# Side-chain swaps in a minibinder against a clostridial DUF192 protein

The target is a DUF192 domain-containing protein from Clostridia, and the sequence used here may represent a single domain of it.

Target sequence: MILNLDNNQLLCRHTIQANTFWKRLCGLLPYKSLPPGQGMLIAPCKSVHTFFMRFPIDVIYLDRELRVLALYENVPRGKTLPYHKKAYSVLELPAGTIKATGTQAGHRLQAGAG

Starting minibinder, 73 residues: MSDETVVLFIYEAIFEFQDAVLSGRMDERKIERFRRDMLRIIEKNAKDPDVKRYLTNVVEEFIEEVYKELEEQ

This is the structural model for those sequences.
Amino acid sequence: MILNLDNNQLLCRHTIQANTFWKRLCGLLPYKSLPPGQGMLIAPCKSVHTFFMRFPIDVIYLDRELRVLALYENVPRGKTLPYHKKAYSVLELPAGTIKATGTQAGHRLQAGAG
Amino acid sequence: MSDETVVLFIYEAIFEFQDAVLSGRMDERKIERFRRDMLRIIEKNAKDPDVKRYLTNVVEEFIEEVYKELEEQ
């Protein structure tokens, strides 16, 4: 699960770990939707795209300490998000999660086994 | 060619090359030729610098995976 430590809001209950080349390459492309409470943590990763996606997502760029570097709400298909040199990982979430949790740049997240 | 089409082409090429790797008929010369050809396609056809950077990283990571797989065989 991923928790926002600055406001105690839960970002996702279950996190898919994209920690192999093939998982990072595919990302969410095989998915028809992203269920509520489910996210994907892509690491190492400094940029993502939404080409060929079937649904919009929220995207959070994180440094190695899980501090929020950048956020992109409700990203539609067919977009390339900026490259972030300081990013270590990217968290992909159901669209609307950033707004619902009040997550902001500079906030620190915690990843846990659940 | 749109950047979306370049991304699709690189992805498809990677999946096809991986099939050849799994068949066991792969050597360093073929791997380096594939790497060079993919990087050239990206440089010539991708327009957005972020797409170029993304795809270049994908190709380099893929090549690393291929070499790891060969050493495990």

The site on the target combines a helical patch, formed by Phe21, Trp22, Leu25 and Cys26, with the loop residues Leu29, Ser47, Val48, His49, Phe51, Phe52 and Thr80 to Tyr83. The binder faces it with helices 1 and 3. All structures and effects on binding described here are computed, not measured. Each trial swaps residues in the template, meaning the best binder so far.

## Trial 1: E61A

Glu61, in binder helix 3, rests against target Phe21 and forms a salt bridge with target Arg24. Replacing it with alanine is expected to reduce affinity, and the template stays. Ala61 still reaches Phe21 but cannot pair with Arg24. The cost may reflect the lost charge, the smaller side chain or both.

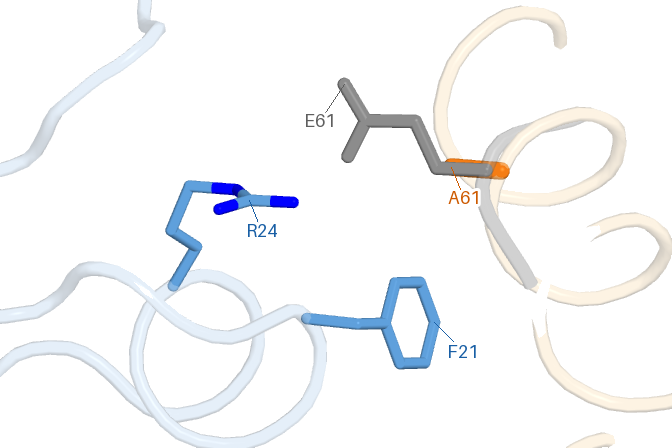
E61A beside target Phe21 and Arg24, with the old side chain in gray, the new one in orange and target residues in blue. Here and below, any dashes link polar atoms that lie close in one sampled model; the description keeps to bonds found in a majority of the models.

## Trial 2: I31V/D50N/E61D

Binder Ile31, in helix 2, has no lasting target contact. In helix 3, Asp50 grazes target Thr80 to Tyr83, and Glu61 meets target Phe21 and Arg24. Predicted affinity is essentially unchanged, so the swaps are not kept. Val31 remains uninvolved, while Asn50 hydrogen-bonds to the Thr80 backbone and lies against Thr80 and Leu81. Asp61 keeps Phe21 but loses the salt bridge. Either these changes offset each other or neither matters much here.

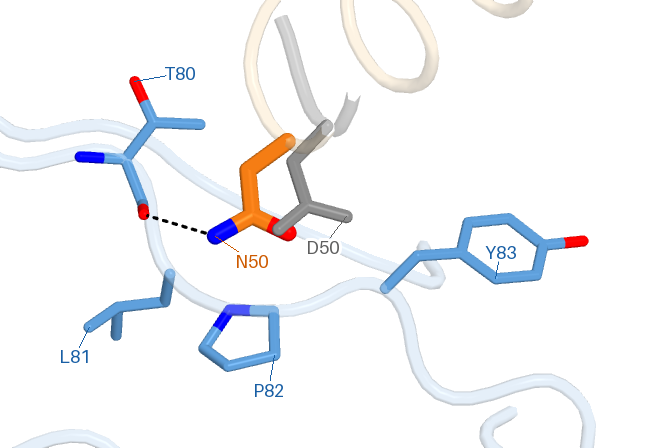
D50N beside target Thr80, Leu81, Pro82 and Tyr83.

## Trial 3: V7Y/F15R/D48Y

In binder helix 1, Val7 sits against target Phe51 and Phe52, and Phe15 against target Trp22 and Leu25. The binder's loop residue Asp48 only brushes target Thr80. The variant is a far poorer predicted binder and is set aside. It cannot be placed reliably on the target, so its contacts are unknown. Crowding by Tyr7 and a charge on the hydrophobic patch are both plausible causes.

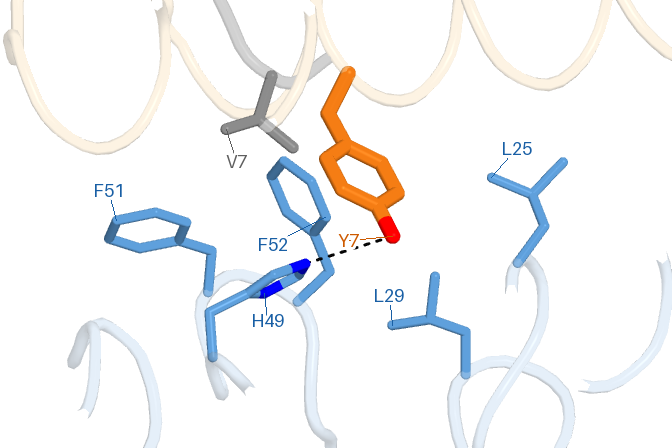
V7Y with target Leu25, Leu29, His49, Phe51 and Phe52.

## Trial 4: F15R/R53Y/V58Q

Binder Phe15 covers target Trp22 and Leu25, while in helix 3 Arg53 leans on target Tyr83 and Val58 on target Phe21 and Leu25. These swaps are expected to reduce affinity sharply and are dropped. Again no dependable binding arrangement emerges. The recurrence of F15R suggests that arginine suits this nonpolar surface poorly, although it is never tested alone.

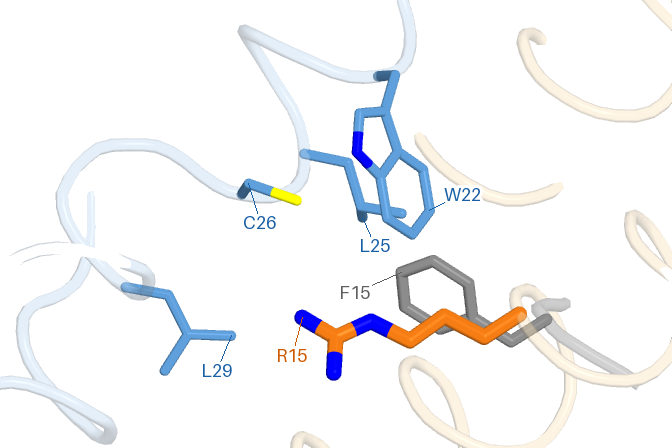
F15R with target Trp22, Leu25, Cys26 and Leu29.

## Trial 5: V51T/V58T/E61D

All three positions lie in binder helix 3. Val51 touches target Thr80, Val58 touches target Phe21 and Leu25, and Glu61 meets target Phe21 and Arg24. The combination is expected to enhance affinity greatly and becomes the template.

Thr51 now hydrogen-bonds to Thr80, while Thr58 and Asp61 each retain only Phe21. Elsewhere, binder Tyr11 gains a hydrogen bond to the Leu25 backbone, binder Asp50 settles against Thr80, and binder Tyr54 loses its hydrogen bond to target His49. Threonine adds a hydroxyl while keeping roughly the shape of valine, which may suit the polar Thr80. No swap can be credited individually, but the Arg24 salt bridge appears dispensable.

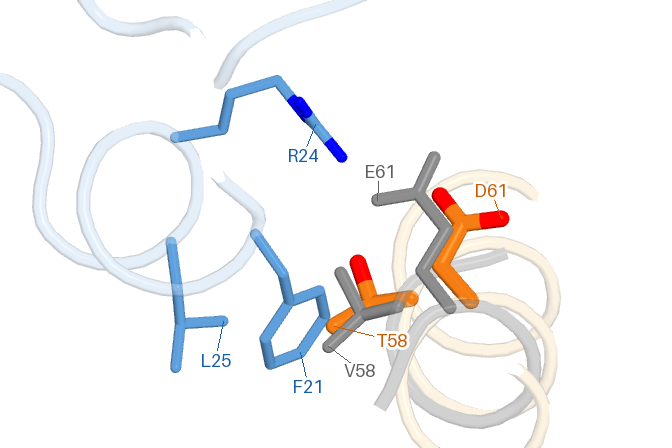
V58T and E61D near target Phe21, Arg24 and Leu25.

## Trial 6: R53Q/T56S/E71A

Of these binder helix 3 residues, Arg53 lies against target Tyr83, whereas Thr56 and Glu71 make no persistent target contact. The variant is a comparable predicted binder, and the template stands. Gln53 preserves the Tyr83 contact, which suggests that it needs no positive charge, and Ser56 and Ala71 stay clear. Binder Asp50 and Tyr54 pick up target Pro82 and Val48, respectively, without evident benefit.

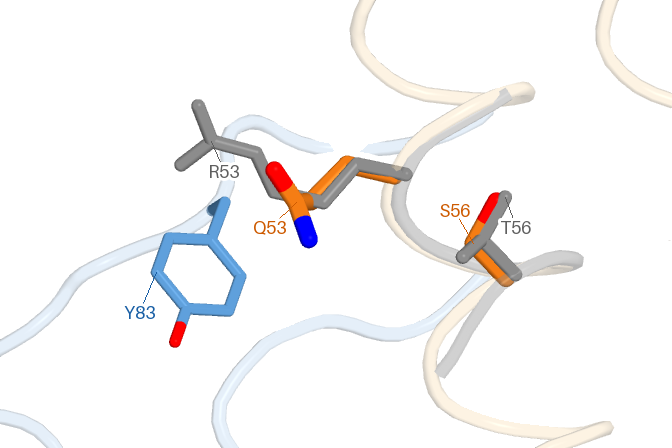
R53Q and T56S, shown with target Tyr83.

## Trial 7: E4R/R53H/F62S

Glu4, in binder helix 1, lies along target Phe51 and Phe52. In helix 3, Arg53 meets target Tyr83 and Phe62 meets target Phe21 and Trp22. Predicted affinity falls steeply, and the variant is discarded.

Arg4 and His53 keep their predecessors' partners, but Ser62 no longer reaches Trp22. Binder Ile14 also loses Trp22, and binder Thr58 loses Phe21. New contacts from binder Gln18 to Phe21 and from binder Tyr54 to target Ser47 and Val48 do not compensate. Removing the ring at position 62 probably loosens the aromatic cluster, though the other swaps may contribute.

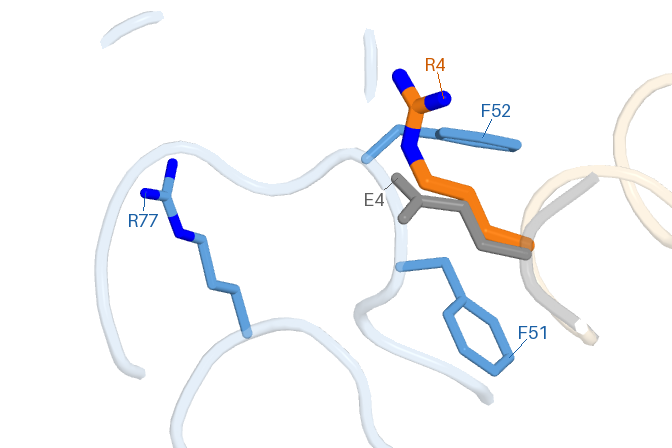
E4R near target Phe51, Phe52 and Arg77.

## Trial 8: E4D/Y11S/F62Y

Binder Glu4 adjoins target Phe51 and Phe52, and Phe62 adjoins target Phe21 and Trp22. Tyr11, in helix 1, lies against target Leu25 and hydrogen-bonds to both its backbone and target His49. The result is a much poorer predicted binder and is not retained. Its position on the target is uncertain. Serine is probably too short to replace the tyrosine's bonds, but the shorter Asp4 or the added hydroxyl of Tyr62 could also interfere.

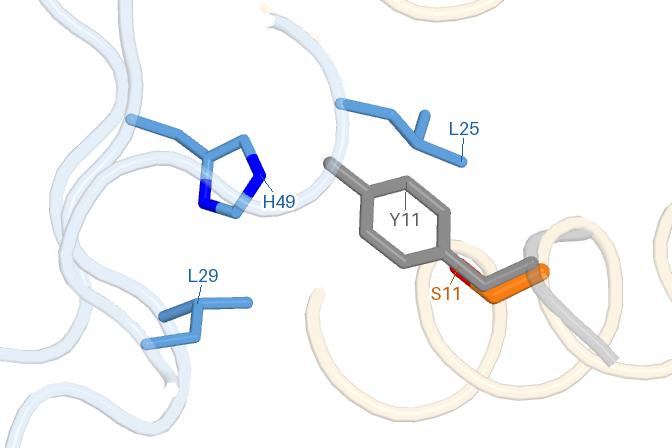
Y11S, overlaid on the template's pose, with target Leu25, Leu29 and His49.

## Trial 9: D50N/T56S/E65H

Along binder helix 3, Asp50 touches target Thr80, Thr56 has no steady partner, and Glu65 touches target Phe21. Together the swaps are expected to enhance affinity, and they pass into the template.

Asn50 hydrogen-bonds to the Thr80 backbone and contacts Thr80 and Leu81, while Ser56 remains free. His65 lies against both Phe21 and Trp22 and hydrogen-bonds to the latter. Binder Tyr54 adds contacts with target Val48 and Thr80. Since D50N and T56S each appeared in neutral trials, the polar ring of His65 is an attractive explanation, but it is not isolated.

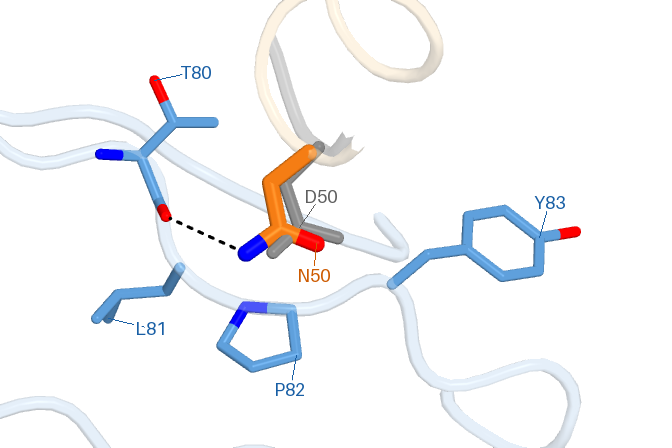
D50N next to target Thr80, Leu81, Pro82 and Tyr83.

## Trial 10: E4L/Y11I/R53M

Binder Glu4 contacts target Phe51 and Phe52, Tyr11 bonds to target Leu25 and His49, and Arg53 contacts target Tyr83. A large loss of affinity is predicted, so the template is unchanged. Leu4 and Met53 maintain the old contacts, and binder Asn57 also reaches Tyr83. Ile11, however, only skims Leu25 and Phe52 and loses the hydrogen bonds. Hydrophobicity alone seems unable to replace the tyrosine's reach and hydroxyl.

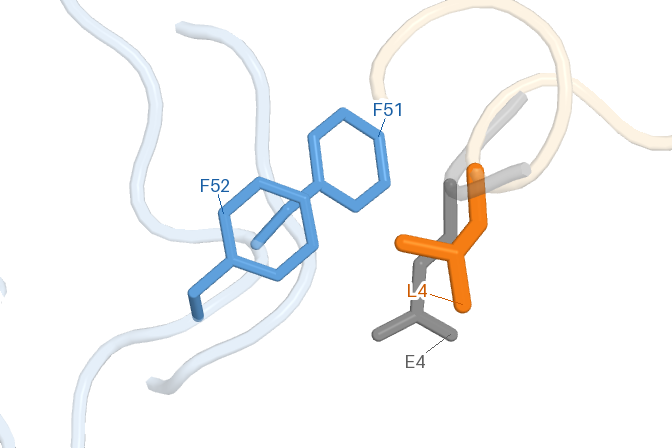
E4L beside target Phe51 and Phe52.

## Trial 11: L8M/D48A/Y54H

In the template, Leu8 of helix 1 only grazes target Phe52, and Asp48 grazes target Thr80. Tyr54, in helix 3, rests on target Val48, His49 and Thr80. The swaps are expected to leave affinity about where it was and are not adopted. Met8 contacts Phe52 more fully, while Ala48 has no regular partner. His54 keeps the tyrosine's neighbors and hydrogen-bonds to the backbone and side chain of target Ser47. A smaller polar ring thus seems acceptable, although its extra bonds bring no net gain.

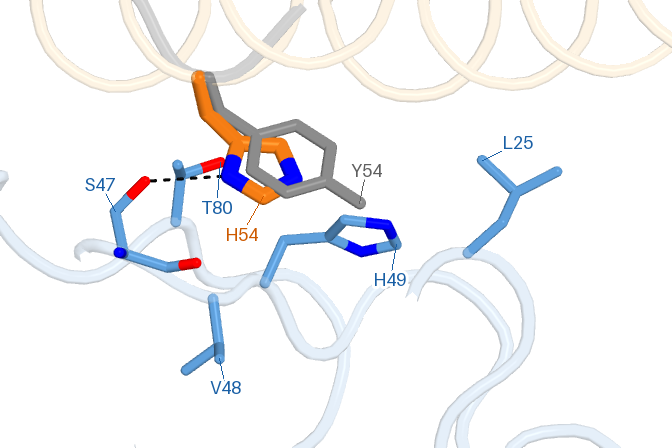
Y54H among target Leu25, Ser47, Val48, His49 and Thr80.

## Trial 12: V7Q/T51S/H65T

Binder Val7 meets target Phe51 and Phe52, Thr51 hydrogen-bonds to target Thr80, and His65 touches target Phe21 and bonds to Trp22. This variant is a far poorer predicted binder and is abandoned. With no trustworthy model of the complex, the cause is unresolved. Gln7 brings an amide to a nonpolar contact, Ser51 lacks the threonine's methyl group, and Thr65 lacks the ring.

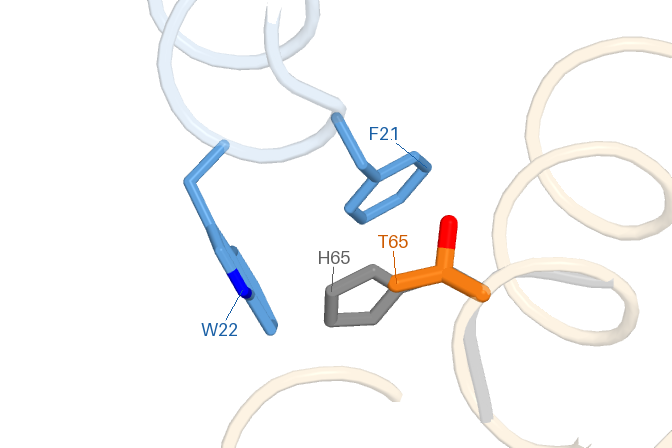
H65T, overlaid on the template's pose, with target Phe21 and Trp22.

## Trial 13: V7W/I14F/Q18L

In binder helix 1, Val7 contacts target Phe51 and Phe52, Ile14 contacts target Phe21 and Trp22, and Gln18 contacts Trp22. The swaps are expected to reduce affinity substantially, and none is kept.

Trp7 extends to target His49 as well as the phenylalanines, Phe14 retains only Phe21, and Leu18 stays on Trp22. Meanwhile binder Tyr11 loses its bond to His49, and binder Phe15 loses target Leu25. The bulkier rings may displace helix 1 from a surface it already fits.

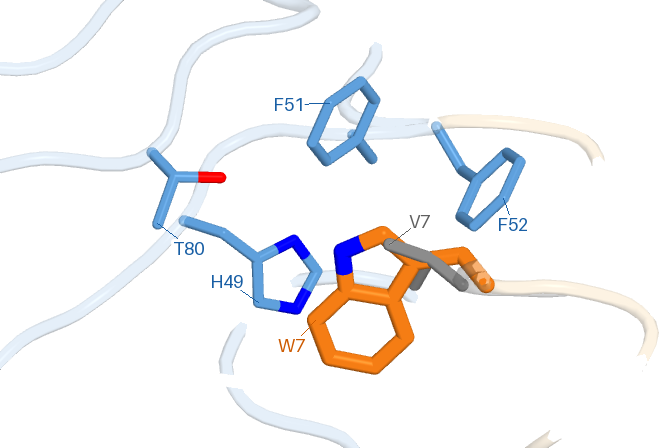
V7W with target His49, Phe51, Phe52 and Thr80.

## Trial 14: D48H/Y54F/H65F

Binder Asp48 brushes target Thr80, Tyr54 lies on target Val48, His49 and Thr80, and His65 meets target Phe21 and Trp22. The outcome is a poorer predicted binder, leaving the template in place. His48 makes no stable contact, and Phe54 keeps the old partners while adding target Ser47. Phe65 touches both target rings but cannot hydrogen-bond to Trp22. That missing bond may explain the decline, as may the loss of polarity at position 54.

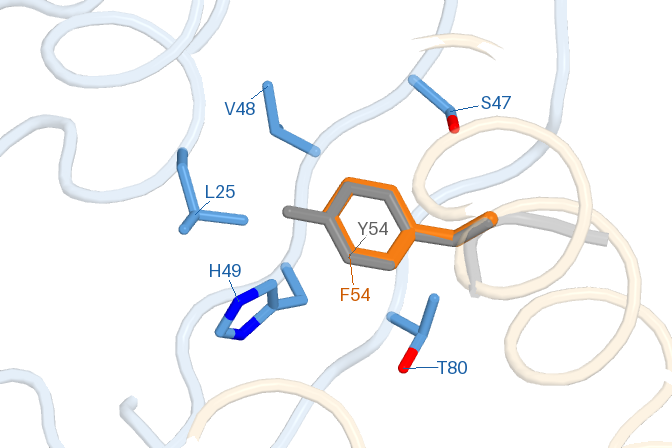
Y54F among target Leu25, Ser47, Val48, His49 and Thr80.

## Trial 15: L8G

Leu8, in binder helix 1, makes only glancing contact with target Phe52. Its replacement by glycine is expected to enhance affinity and enters the template. Gly8 is just as marginal to Phe52, so the contacts do not explain the gain. Glycine usually destabilizes helices, which makes this result a poor basis for a general rule.

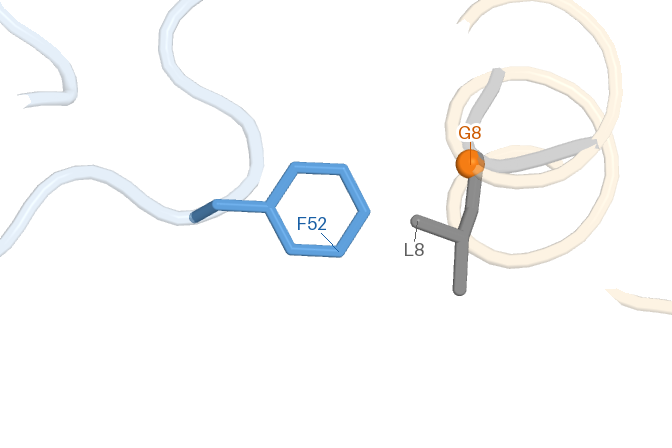
L8G beside target Phe52.

## Trial 16: Y11W/R53Q/F62T

Binder Tyr11 bonds to target Leu25 and His49, Arg53 touches target Tyr83, and Phe62 touches target Phe21 and Trp22. Affinity is predicted to drop markedly, and the swaps are discarded.

Trp11 spreads over target Leu25, Cys26 and Leu29 but loses the hydrogen bonds. Thr62 retains only Phe21, binder Ile14 leaves Phe21 and Trp22, and binder Asp61 leaves Phe21. Gln53 still meets Tyr83 and was tolerated in trial 6, so positions 11 and 62 are the likelier causes.

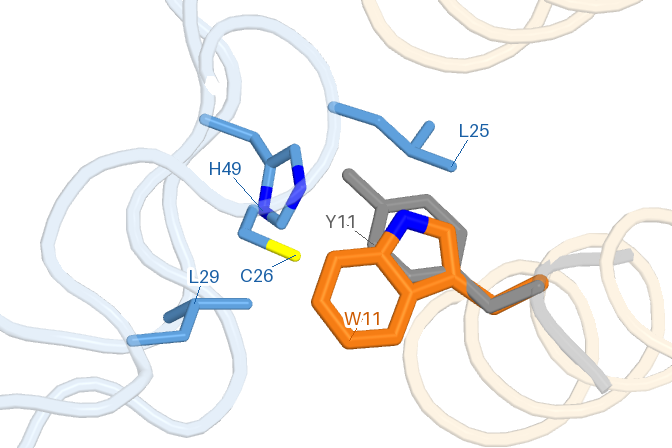
Y11W with target Leu25, Cys26, Leu29 and His49.

## Trial 17: D3I/Y11N/N50F

Asp3, in binder helix 1, touches target Phe51, and Tyr11 bonds to target Leu25 and His49. Binder Asn50 contacts target Leu81 and bonds to the Thr80 backbone. The variant is a much poorer predicted binder and does not replace the template. No reliable complex is obtained. Asn11 probably falls short of the tyrosine's partners, and the Phe50 side chain cannot supply the asparagine's hydrogen bond.

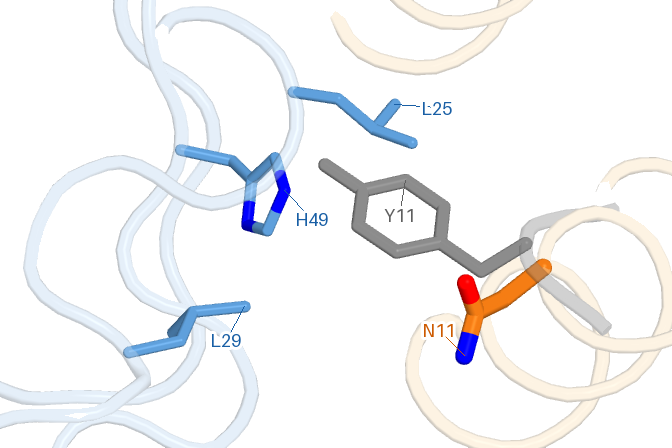
Y11N, overlaid on the template's pose, with target Leu25, Leu29 and His49.

## The resulting design

The best design is the template from trial 15, which carries L8G/D50N/V51T/T56S/V58T/E61D/E65H. It is a far better predicted binder than the starting design, and its interface is modelled with confidence.

Final sequence: MSDETVVGFIYEAIFEFQDAVLSGRMDERKIERFRRDMLRIIEKNAKDPNTKRYLSNTVEDFIEHVYKELEEQ

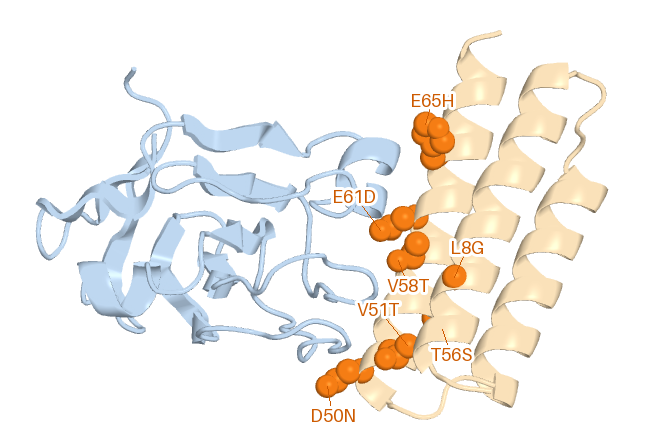
The final complex, with the target in pale blue, the binder in pale orange and the side chains that differ from the start as orange spheres.

## What this target wants from a binder

The predictions favor hydrophobic cover of target Phe21, Trp22 and Leu25 by binder Ile14, Phe15 and Phe62, with a compact Val7 against target Phe51 and Phe52. They also favor tyrosine at binder position 11, where it hydrogen-bonds to target His49 and the Leu25 backbone. Every variant that replaces it is a far poorer predicted binder, though each carries other swaps.

Around these contacts, the favored side chains offer hydrogen bonds: binder Asn50 and Thr51 to target Thr80, and binder His65 to target Trp22. Binder position 54 accepts a polar ring, either tyrosine or histidine, and position 53 accepts arginine or glutamine against target Tyr83. Binder Thr58 and Asp61 suit the surface of Phe21 without a salt bridge to target Arg24, and position 8 needs no side chain.

The predictions argue against alanine at binder position 61 and, on the evidence of combined swaps, against bulky or polar residues at 7, arginine at 15 and small polar residues at 62.